The target is a PqqD family protein from Streptococcus.

Target sequence: MLEKNPFVTEKYQDNNLFLIYNNKVHILTGIAPFIWESIRNGISREYLLAEILNNYDVKEKKAEKDLEKIIKKLLVLGVLTEK

Starting nanobody, numbered sequentially along the chain: QVQLQESGGGLVQAGGSLRLSCAASGRTISTFHVGWYRQAPGKEREFVATILVSGSTDYADSVKGRFTISRDNAKNTVYLQMNSLKPEDTAVYYCAAVSAEEAFVLTEDEEDFAYWGQGTQVTVSS

The two are predicted to dock like this:
């Protein structure tokens, strides 16, 4: 179950999403802003994958790979948590 | 696979200017995020600037207002214009790239980039 860290500040600029946390700025590009905005209380990776496939013309294997890469990075940065 | 080659380095007096070029081959640079990093002797490689596919830019605090990164997709090249150079800017400058289809979270961390040039030396004398 994935949850956004409530102390992250979100800012959109030039079609990119900036996440500010711990005095650091992280820039989300491509499908990452969509993934971030699709995360709601306790959402699963399976539901996120379905949302990607419903909104993007992309092969399922590529979407799975990109999703896992993005989630892993966001977890490492502490902007996302998993319970 | 993309290959990157930096050029435009050299010796320059403090207060002077240089323009570095990062020429790409093998693939068009238009679908890549590109960054510049630098490494002074005995120090860790540090972030200088990035330019995204979208044209959005970001700069290290130490170079803001003096350095400008730009992209010319027709020439398959990214530039770093360096003005008001200081002895502290002396370093080997590296161009780096990552496909926008493979990198979705950028953190100024050099590990975000997959392809690297060989580097070009910039020496700023007082």
């Amino acid at each position: 179950m994935l949850e956004k860290n409530p102390f992250v500040t979100e800012k959109y600029q030039d079609n990119n999403l900036f996440l500010i946390y711990n005095n650091k700025v992280h820039i989300l590009t491509g499908i990452a802003p969509f993934i971030w905005e699709s995360i709601r209380n306790g959402i699963s990776r399976e539901y996120l994958l379905a949302e990607i496939l419903n909104n993007y013309d992309v092969k399922e294997k590529k979407a799975e790979k990109d999703l896992e890469k993005i989630i892993k990075k966001l977890l490492v940065l502490g902007v996302l948590t998993e319970k | 696979q993309v290959q990157l080659q930096e050029s435009g380095g050299g010796l320059v007096q403090a207060g002077g200017s240089l323009r570095l070029s990062c020429a790409a081959s093998g693939r068009t640079i238009s679908t890549f995020h590109v960054g510049w990093y630098r490494q002074a002797p005995g120090k860790e490689r540090e972030f200088v600037a990035t330019i995204l596919v979208s044209g959005s830019t970001d700069y290290a605090d130490s170079v803001k207002g003096r350095f400008t990164i730009s992209r010319d997709n027709a020439k398959n090249t990214v530039y770093l214009q360096m003005n008001s150079l200081k002895p502290e800017d002396t370093a080997v400058y590296y161009c780096a790239a990552v496909s926008a289809e493979e990198a979705f979270v950028l953190t100024e961390d050099e590990e975000d980039f997959a392809y690297w040039g060989q580097g070009t030396q910039v020496t700023v004398s007082s």

All structures and binding outcomes here are computational predictions, and none comes from an assay.

## Round 1: Leu52Gln

Leu52Gln, in CDR2, made a far poorer predicted binder than the starting design. The leucine had only grazed target Asn16, Ile27 and Thr29, yet with glutamine the nanobody could not be placed reliably. A polar amide may be a poor neighbour for Ile27, though such light contacts hardly explain so large a loss.

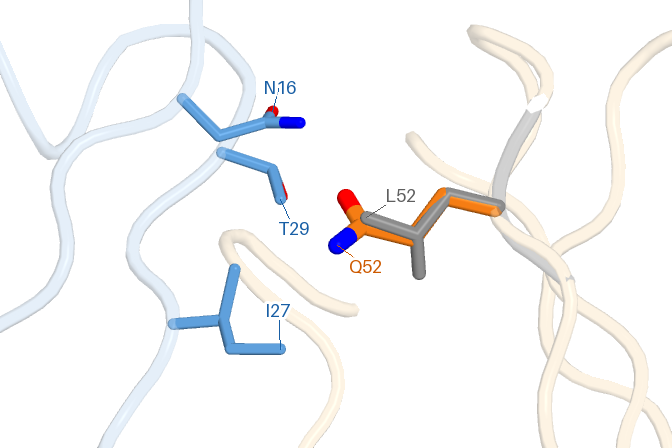
Leu52Gln laid onto the earlier design's pose, with the old side chain in gray, the new one in orange and target Asn16, Ile27 and Thr29 in blue. The close-ups each come from a single predicted structure, whose polar contacts are dashed; the text goes by what most predictions agree on, which may be fewer bonds.

## Round 2: Phe104Tyr

With Phe104Tyr, in CDR3, predicted binding was reduced. The phenylalanine lay against target Gly30, Ile31, Asp66 and Ile70, with a main-chain hydrogen bond to Thr29. Tyrosine kept all this and added a hydrogen bond to Asp66, while binder Glu101 lost its backbone bond to target Lys62. Perhaps the new bond did not repay the cost of stripping water from the hydroxyl.

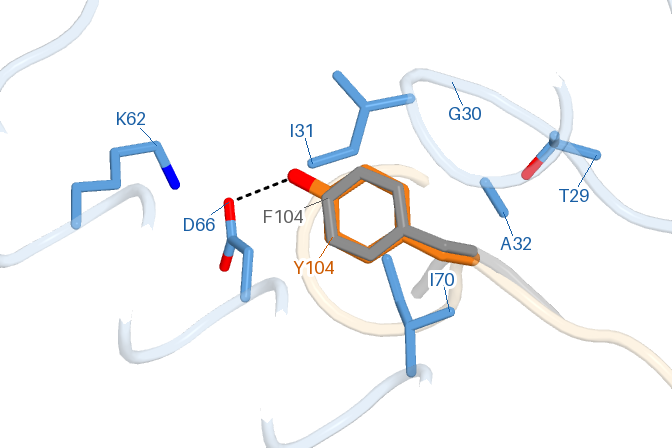
Phe104Tyr among target Thr29, Gly30, Ile31, Lys62, Asp66 and Ile70.

## Round 3: Glu102Tyr

Glu102Tyr, also in CDR3, underperformed the starting design in silico by a wide margin. Glu102 had formed a backbone hydrogen bond with target Lys69, and the variant gave no trustworthy complex. That bond alone does not explain the result, but an acidic side chain plausibly suits the nearby lysine better than a bulky neutral ring does.

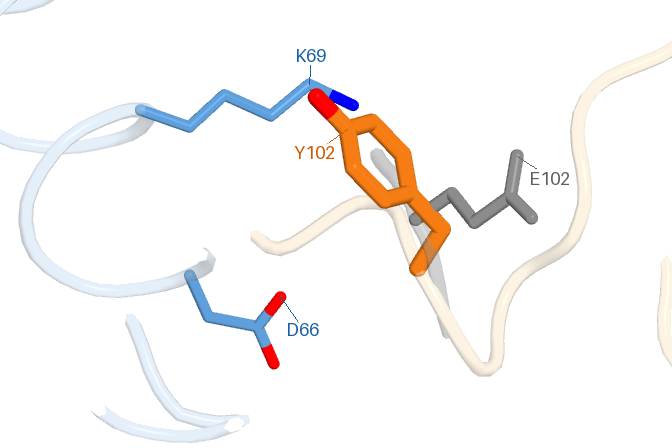
Glu102Tyr laid onto the earlier design's pose, beside target Asp66 and Lys69.

## Round 4: Asp58Asn + Phe113Tyr

Asp58Asn + Phe113Tyr improved predicted binding, and the variant became the best design so far. In CDR2, Asp58 had made no lasting contact, whereas asparagine brushed target Val25 and Ile27. Position 113, in CDR3, had no persistent contact with either ring. Removing a charge beside a hydrophobic stretch of target strand may have helped, but the two substitutions were not separated here.

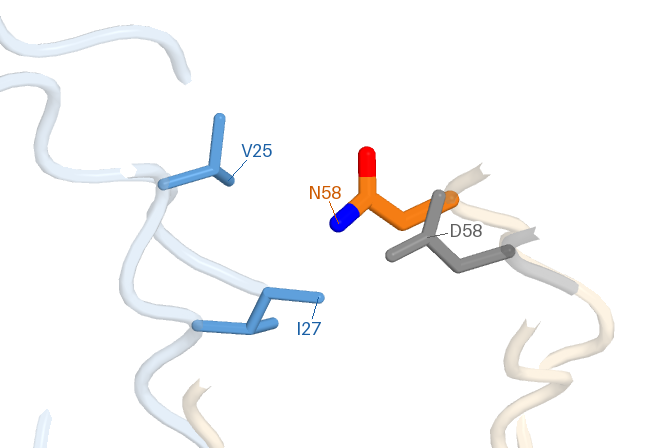
Asp58Asn next to target Val25 and Ile27.

## Round 5: Phe104Gly

Phe104Gly sharply reduced predicted binding relative to the round 4 design. Glycine preserved the main-chain hydrogen bond to target Thr29 but gave up the ring's packing against Gly30, Ile31, Asp66 and Ile70. This single substitution suggests that backbone pairing is not enough and that the side chain must fill the space between those residues. Glycine's flexibility may also have loosened the loop.

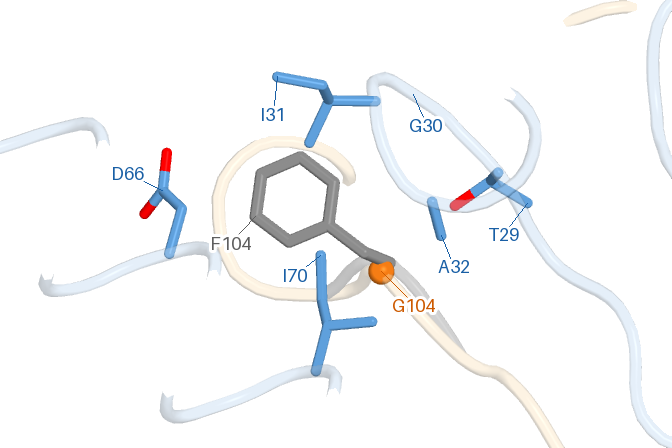
Phe104Gly with target Thr29, Gly30, Ile31, Asp66 and Ile70.

## Round 6: Ser54Met + Val105Ser

Ser54Met + Val105Ser gave a much poorer predicted binder than the best design so far. In CDR2, Ser54 had hydrogen-bonded to target Asn16, while Val105 in CDR3 nestled against target Leu28, Lys73 and Leu74. No dependable binding mode emerged for the variant. A polar contact had been made greasy and a greasy one polar, so either mismatch could have been responsible.

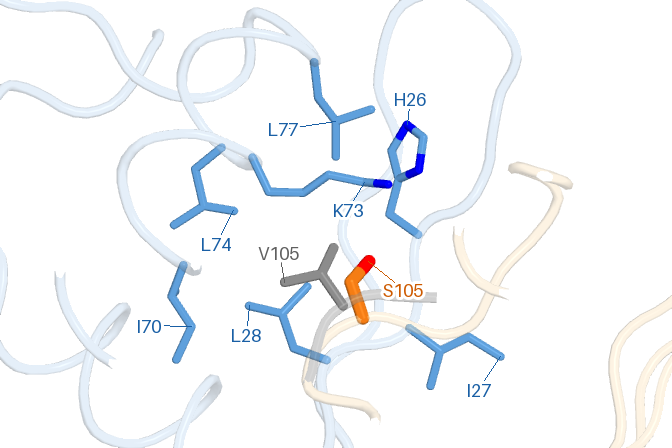
Val105Ser near target Leu28, Ile70, Lys73, Leu74 and Leu77.

## Round 7: Leu52Trp + Leu106Thr

Leu52Trp + Leu106Thr underperformed the round 4 design in silico. Leu52 had rested against target Asn16, Ile27 and Thr29, and tryptophan met Phe18 and Ile27 instead. In CDR3, Thr106 retained the leucine's main-chain bond to target Ile27.

Elsewhere, binder His33 gained packing with target Ile27, binder Ala100 a backbone bond to Thr29, and binder Asp109 a salt bridge to Lys24, but binder Phe104 lost touch with Ile31. The additions apparently did not offset what was disturbed.

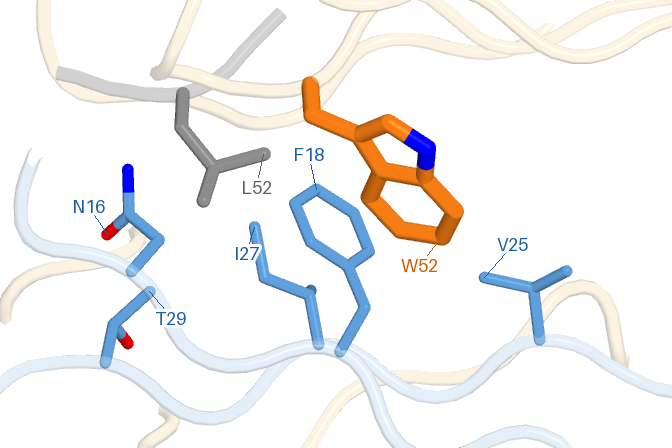
Leu52Trp with target Asn16, Phe18, Val25, Ile27 and Thr29.

## Round 8: His33Leu + Leu52Gln

For His33Leu + Leu52Gln, predicted binding was greatly reduced. His33, in CDR1, had leaned on target Thr29, and binder Leu52 on Asn16, Ile27 and Thr29. The variant's position on the target was too uncertain to read. Leu52Gln alone had caused a similar loss in round 1, so it may have been sufficient here, leaving the effect of His33Leu unknown.

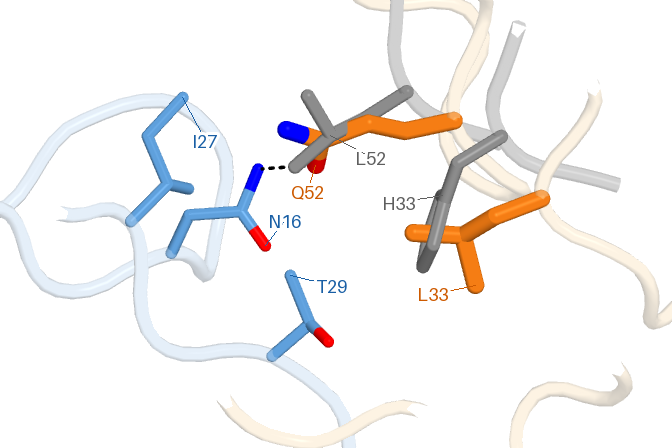
His33Leu + Leu52Gln beside target Asn16, Ile27 and Thr29.

## Round 9: Ser54Thr + Glu101Arg

Ser54Thr + Glu101Arg left predicted binding essentially unchanged, and the pair was not carried forward. Threonine, which also has a hydroxyl, maintained the hydrogen bond to target Asn16. Arg101 made a backbone bond to target Lys62, which the glutamate had only skimmed in the round 4 design, and binder Asn58 settled against target Ile27. Tolerance of this charge reversal suggests that attraction to Lys62 mattered little, unless the two substitutions offset each other.

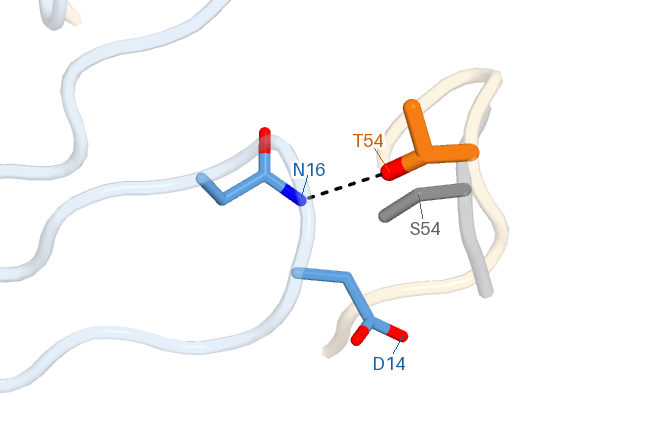
Ser54Thr with target Asp14 and Asn16.

## Round 10: His33Ile + Phe104His

The His33Ile + Phe104His variant was a far poorer predicted binder. Isoleucine at 33 lost the contact with target Thr29. Histidine at 104 held the main-chain bond to Thr29 and still met target Asp66 and Ile70, but no longer Gly30 or Ile31. A smaller, more polar ring probably filled this site less well, although the loss at position 33 may have contributed.

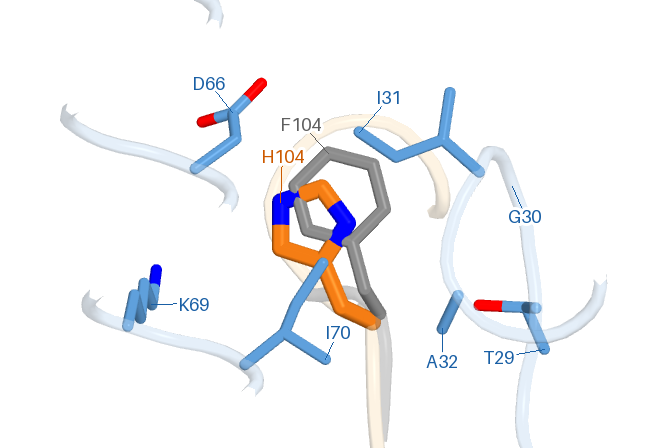
Phe104His among target Thr29, Gly30, Ile31, Asp66 and Ile70.

## Round 11: Ser54Asn + Phe104Ile

Ser54Asn + Phe104Ile heavily underperformed the best design so far in silico. The substitutions replaced both the hydroxyl that bonded to target Asn16 and the ring lying against target Gly30, Ile31, Asp66 and Ile70. Branched isoleucine may be a poor stand-in for a flat ring despite being hydrophobic. Without a credible model of the complex, and with both changed together, neither can be singled out.

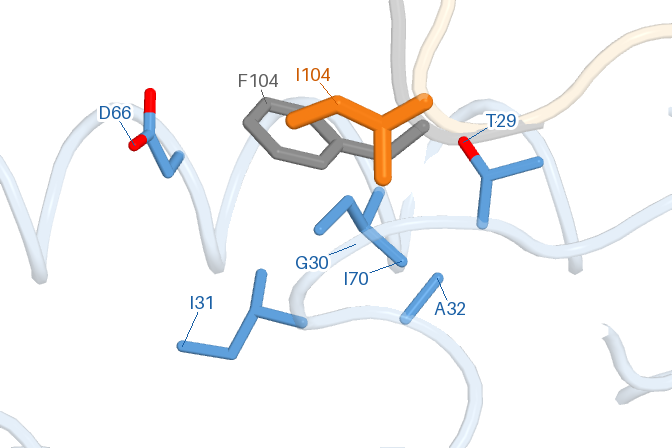
Phe104Ile with target Thr29, Gly30, Ile31, Asp66 and Ile70.

## Round 12: Ser54Thr + Val105Tyr

With Ser54Thr + Val105Tyr, predicted binding was strongly reduced. The earlier design had Ser54 bonded to target Asn16 and Val105 tucked against target Leu28, Lys73 and Leu74, whereas the variant found no convincing placement. Since Ser54Thr had been tolerated in round 9, tyrosine is the likelier cause, perhaps being too large for the space that valine occupied.

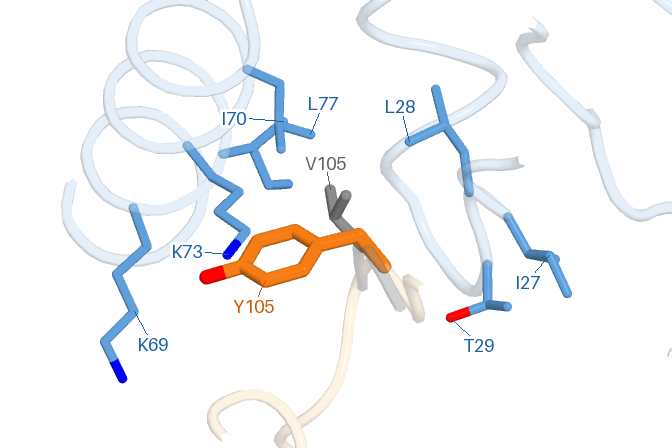
Val105Tyr near target Leu28, Ile70, Lys73 and Leu77.

## Round 13: Val53Thr + Glu111Ser

Val53Thr + Glu111Ser outperformed the round 4 design in silico and replaced it as the best design so far. Neither position 53 in CDR2 nor position 111 in CDR3 engaged the target consistently, before or after, so the contacts do not explain the gain. An effect on loop shape or overall charge is possible, and neither substitution can take the credit alone.

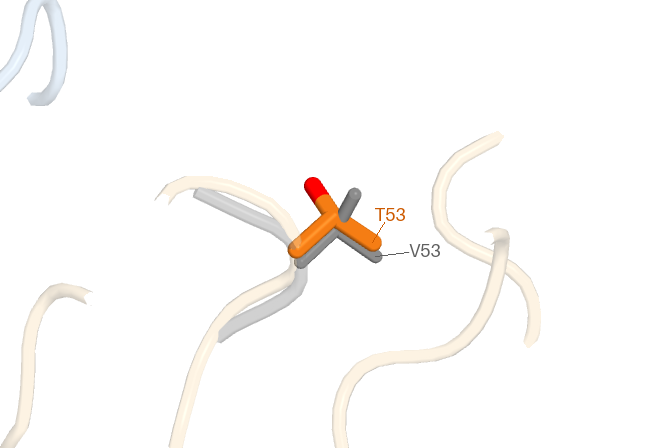
Val53Thr, with no target residue close enough to be drawn.

## Round 14: Asn58Asp + Phe104Tyr

Asn58Asp + Phe104Tyr produced a much poorer predicted binder than the round 13 design. Asn58 had sat against target Val25, while the restored aspartate made only glancing contact with Val25 and Ile27. Tyr104 again kept the ring's contacts and hydrogen-bonded to target Asp66, and binder Ser56 gained a bond to target Asn16.

The drop was larger than for Phe104Tyr alone in round 2. That fits a penalty for charge at position 58, although the two rounds began from different designs.

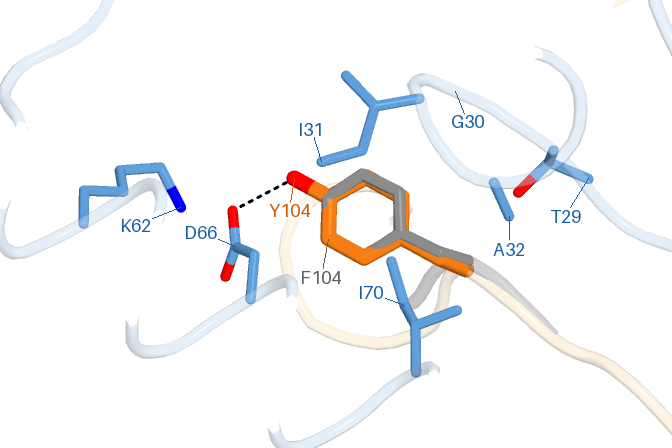
Phe104Tyr surrounded by target Thr29, Gly30, Ile31, Lys62, Asp66 and Ile70.

## Round 15: Ala103Ile

Ala103Ile, in CDR3, gave a better predicted binder and was carried forward. Alanine had made a backbone hydrogen bond to target Thr29, whereas isoleucine only lightly contacted Thr29 and Lys73. The gains appeared elsewhere: binder Leu52 packed against target Ile27, binder Ser56 bonded to Asn16, and binder Val105 made a backbone bond to Lys73. The branched side chain may have steadied the loop in a shape that seated the whole interface better.

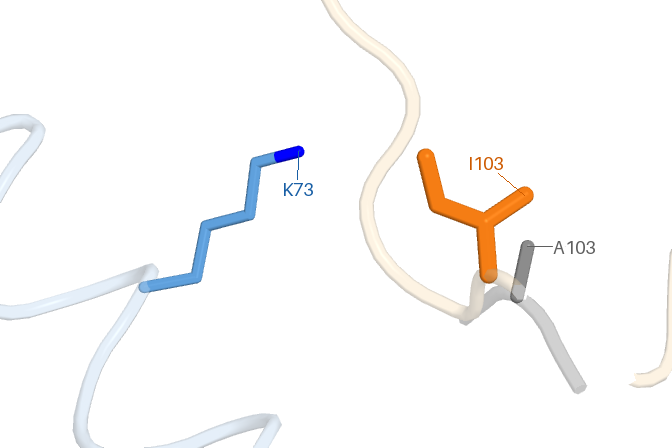
Ala103Ile beside target Lys73.

## Round 16: Leu52Phe + Ile103Leu

Leu52Phe + Ile103Leu greatly reduced predicted binding compared with the round 15 design. Phenylalanine reached target Thr29 as well as Ile27, and Leu103 kept the faint contacts with target Thr29 and Lys73. Binder His33 also gained contact with Thr29. However, binder Ser56 lost its bond to the target Gln13 backbone and its packing with Phe18, and binder Asn58 came away from Val25. The larger ring may have displaced CDR2, though altered branching at 103 could also have mattered.

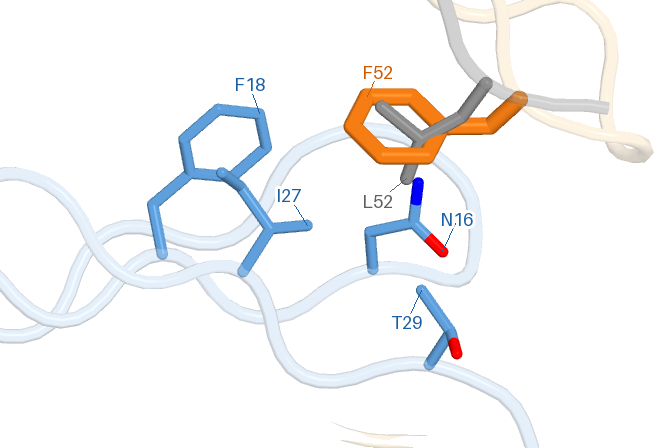
Leu52Phe with target Asn16, Phe18, Ile27 and Thr29.

## The final design and what the target favors

The best design overall came from round 15. It carried Val53Thr + Asp58Asn + Ala103Ile + Glu111Ser + Phe113Tyr and was a far better predicted binder than the starting nanobody.

Final sequence: QVQLQESGGGLVQAGGSLRLSCAASGRTISTFHVGWYRQAPGKEREFVATILTSGSTNYADSVKGRFTISRDNAKNTVYLQMNSLKPEDTAVYYCAAVSAEEIFVLTEDESDYAYWGQGTQVTVSS

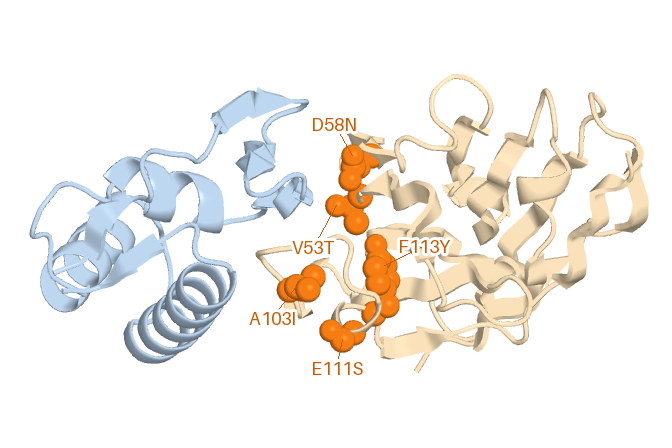
The whole final complex, with the target in pale blue, the binder in pale orange and the side chains that differ from the start as orange spheres.

The predictions favor a CDR3 that pairs its backbone with the target's, through binder Phe104 to Thr29 and binder Leu106 to Ile27. They favor phenylalanine at 104, against target Gly30, Asp66 and Ile70, and a compact hydrophobic valine at 105, against target Leu28, Lys73 and Leu74. Around this core, binder Glu102 made a backbone bond to Lys69, binder Thr107 lay against His26 and Leu77, and binder Asp112 formed a salt bridge with Lys73. Isoleucine was preferred to alanine at 103 despite little direct contact.

In CDR2, the models favor leucine at 52 against target Ile27, a small hydroxyl side chain at 54 for target Asn16, and neutral asparagine at 58 beside target Val25. Binder Ser56, never varied, engaged target Gln13, Asp14, Asn16 and Phe18.

The predictions argue most directly against glutamine at binder position 52, tyrosine at 102, and glycine or tyrosine at 104. Paired substitutions also caution against aromatic rings at 52, aspartate at 58, histidine or isoleucine at 104, and serine or tyrosine at 105. Overall, they favor preserving the core side chains and adjusting the positions around them.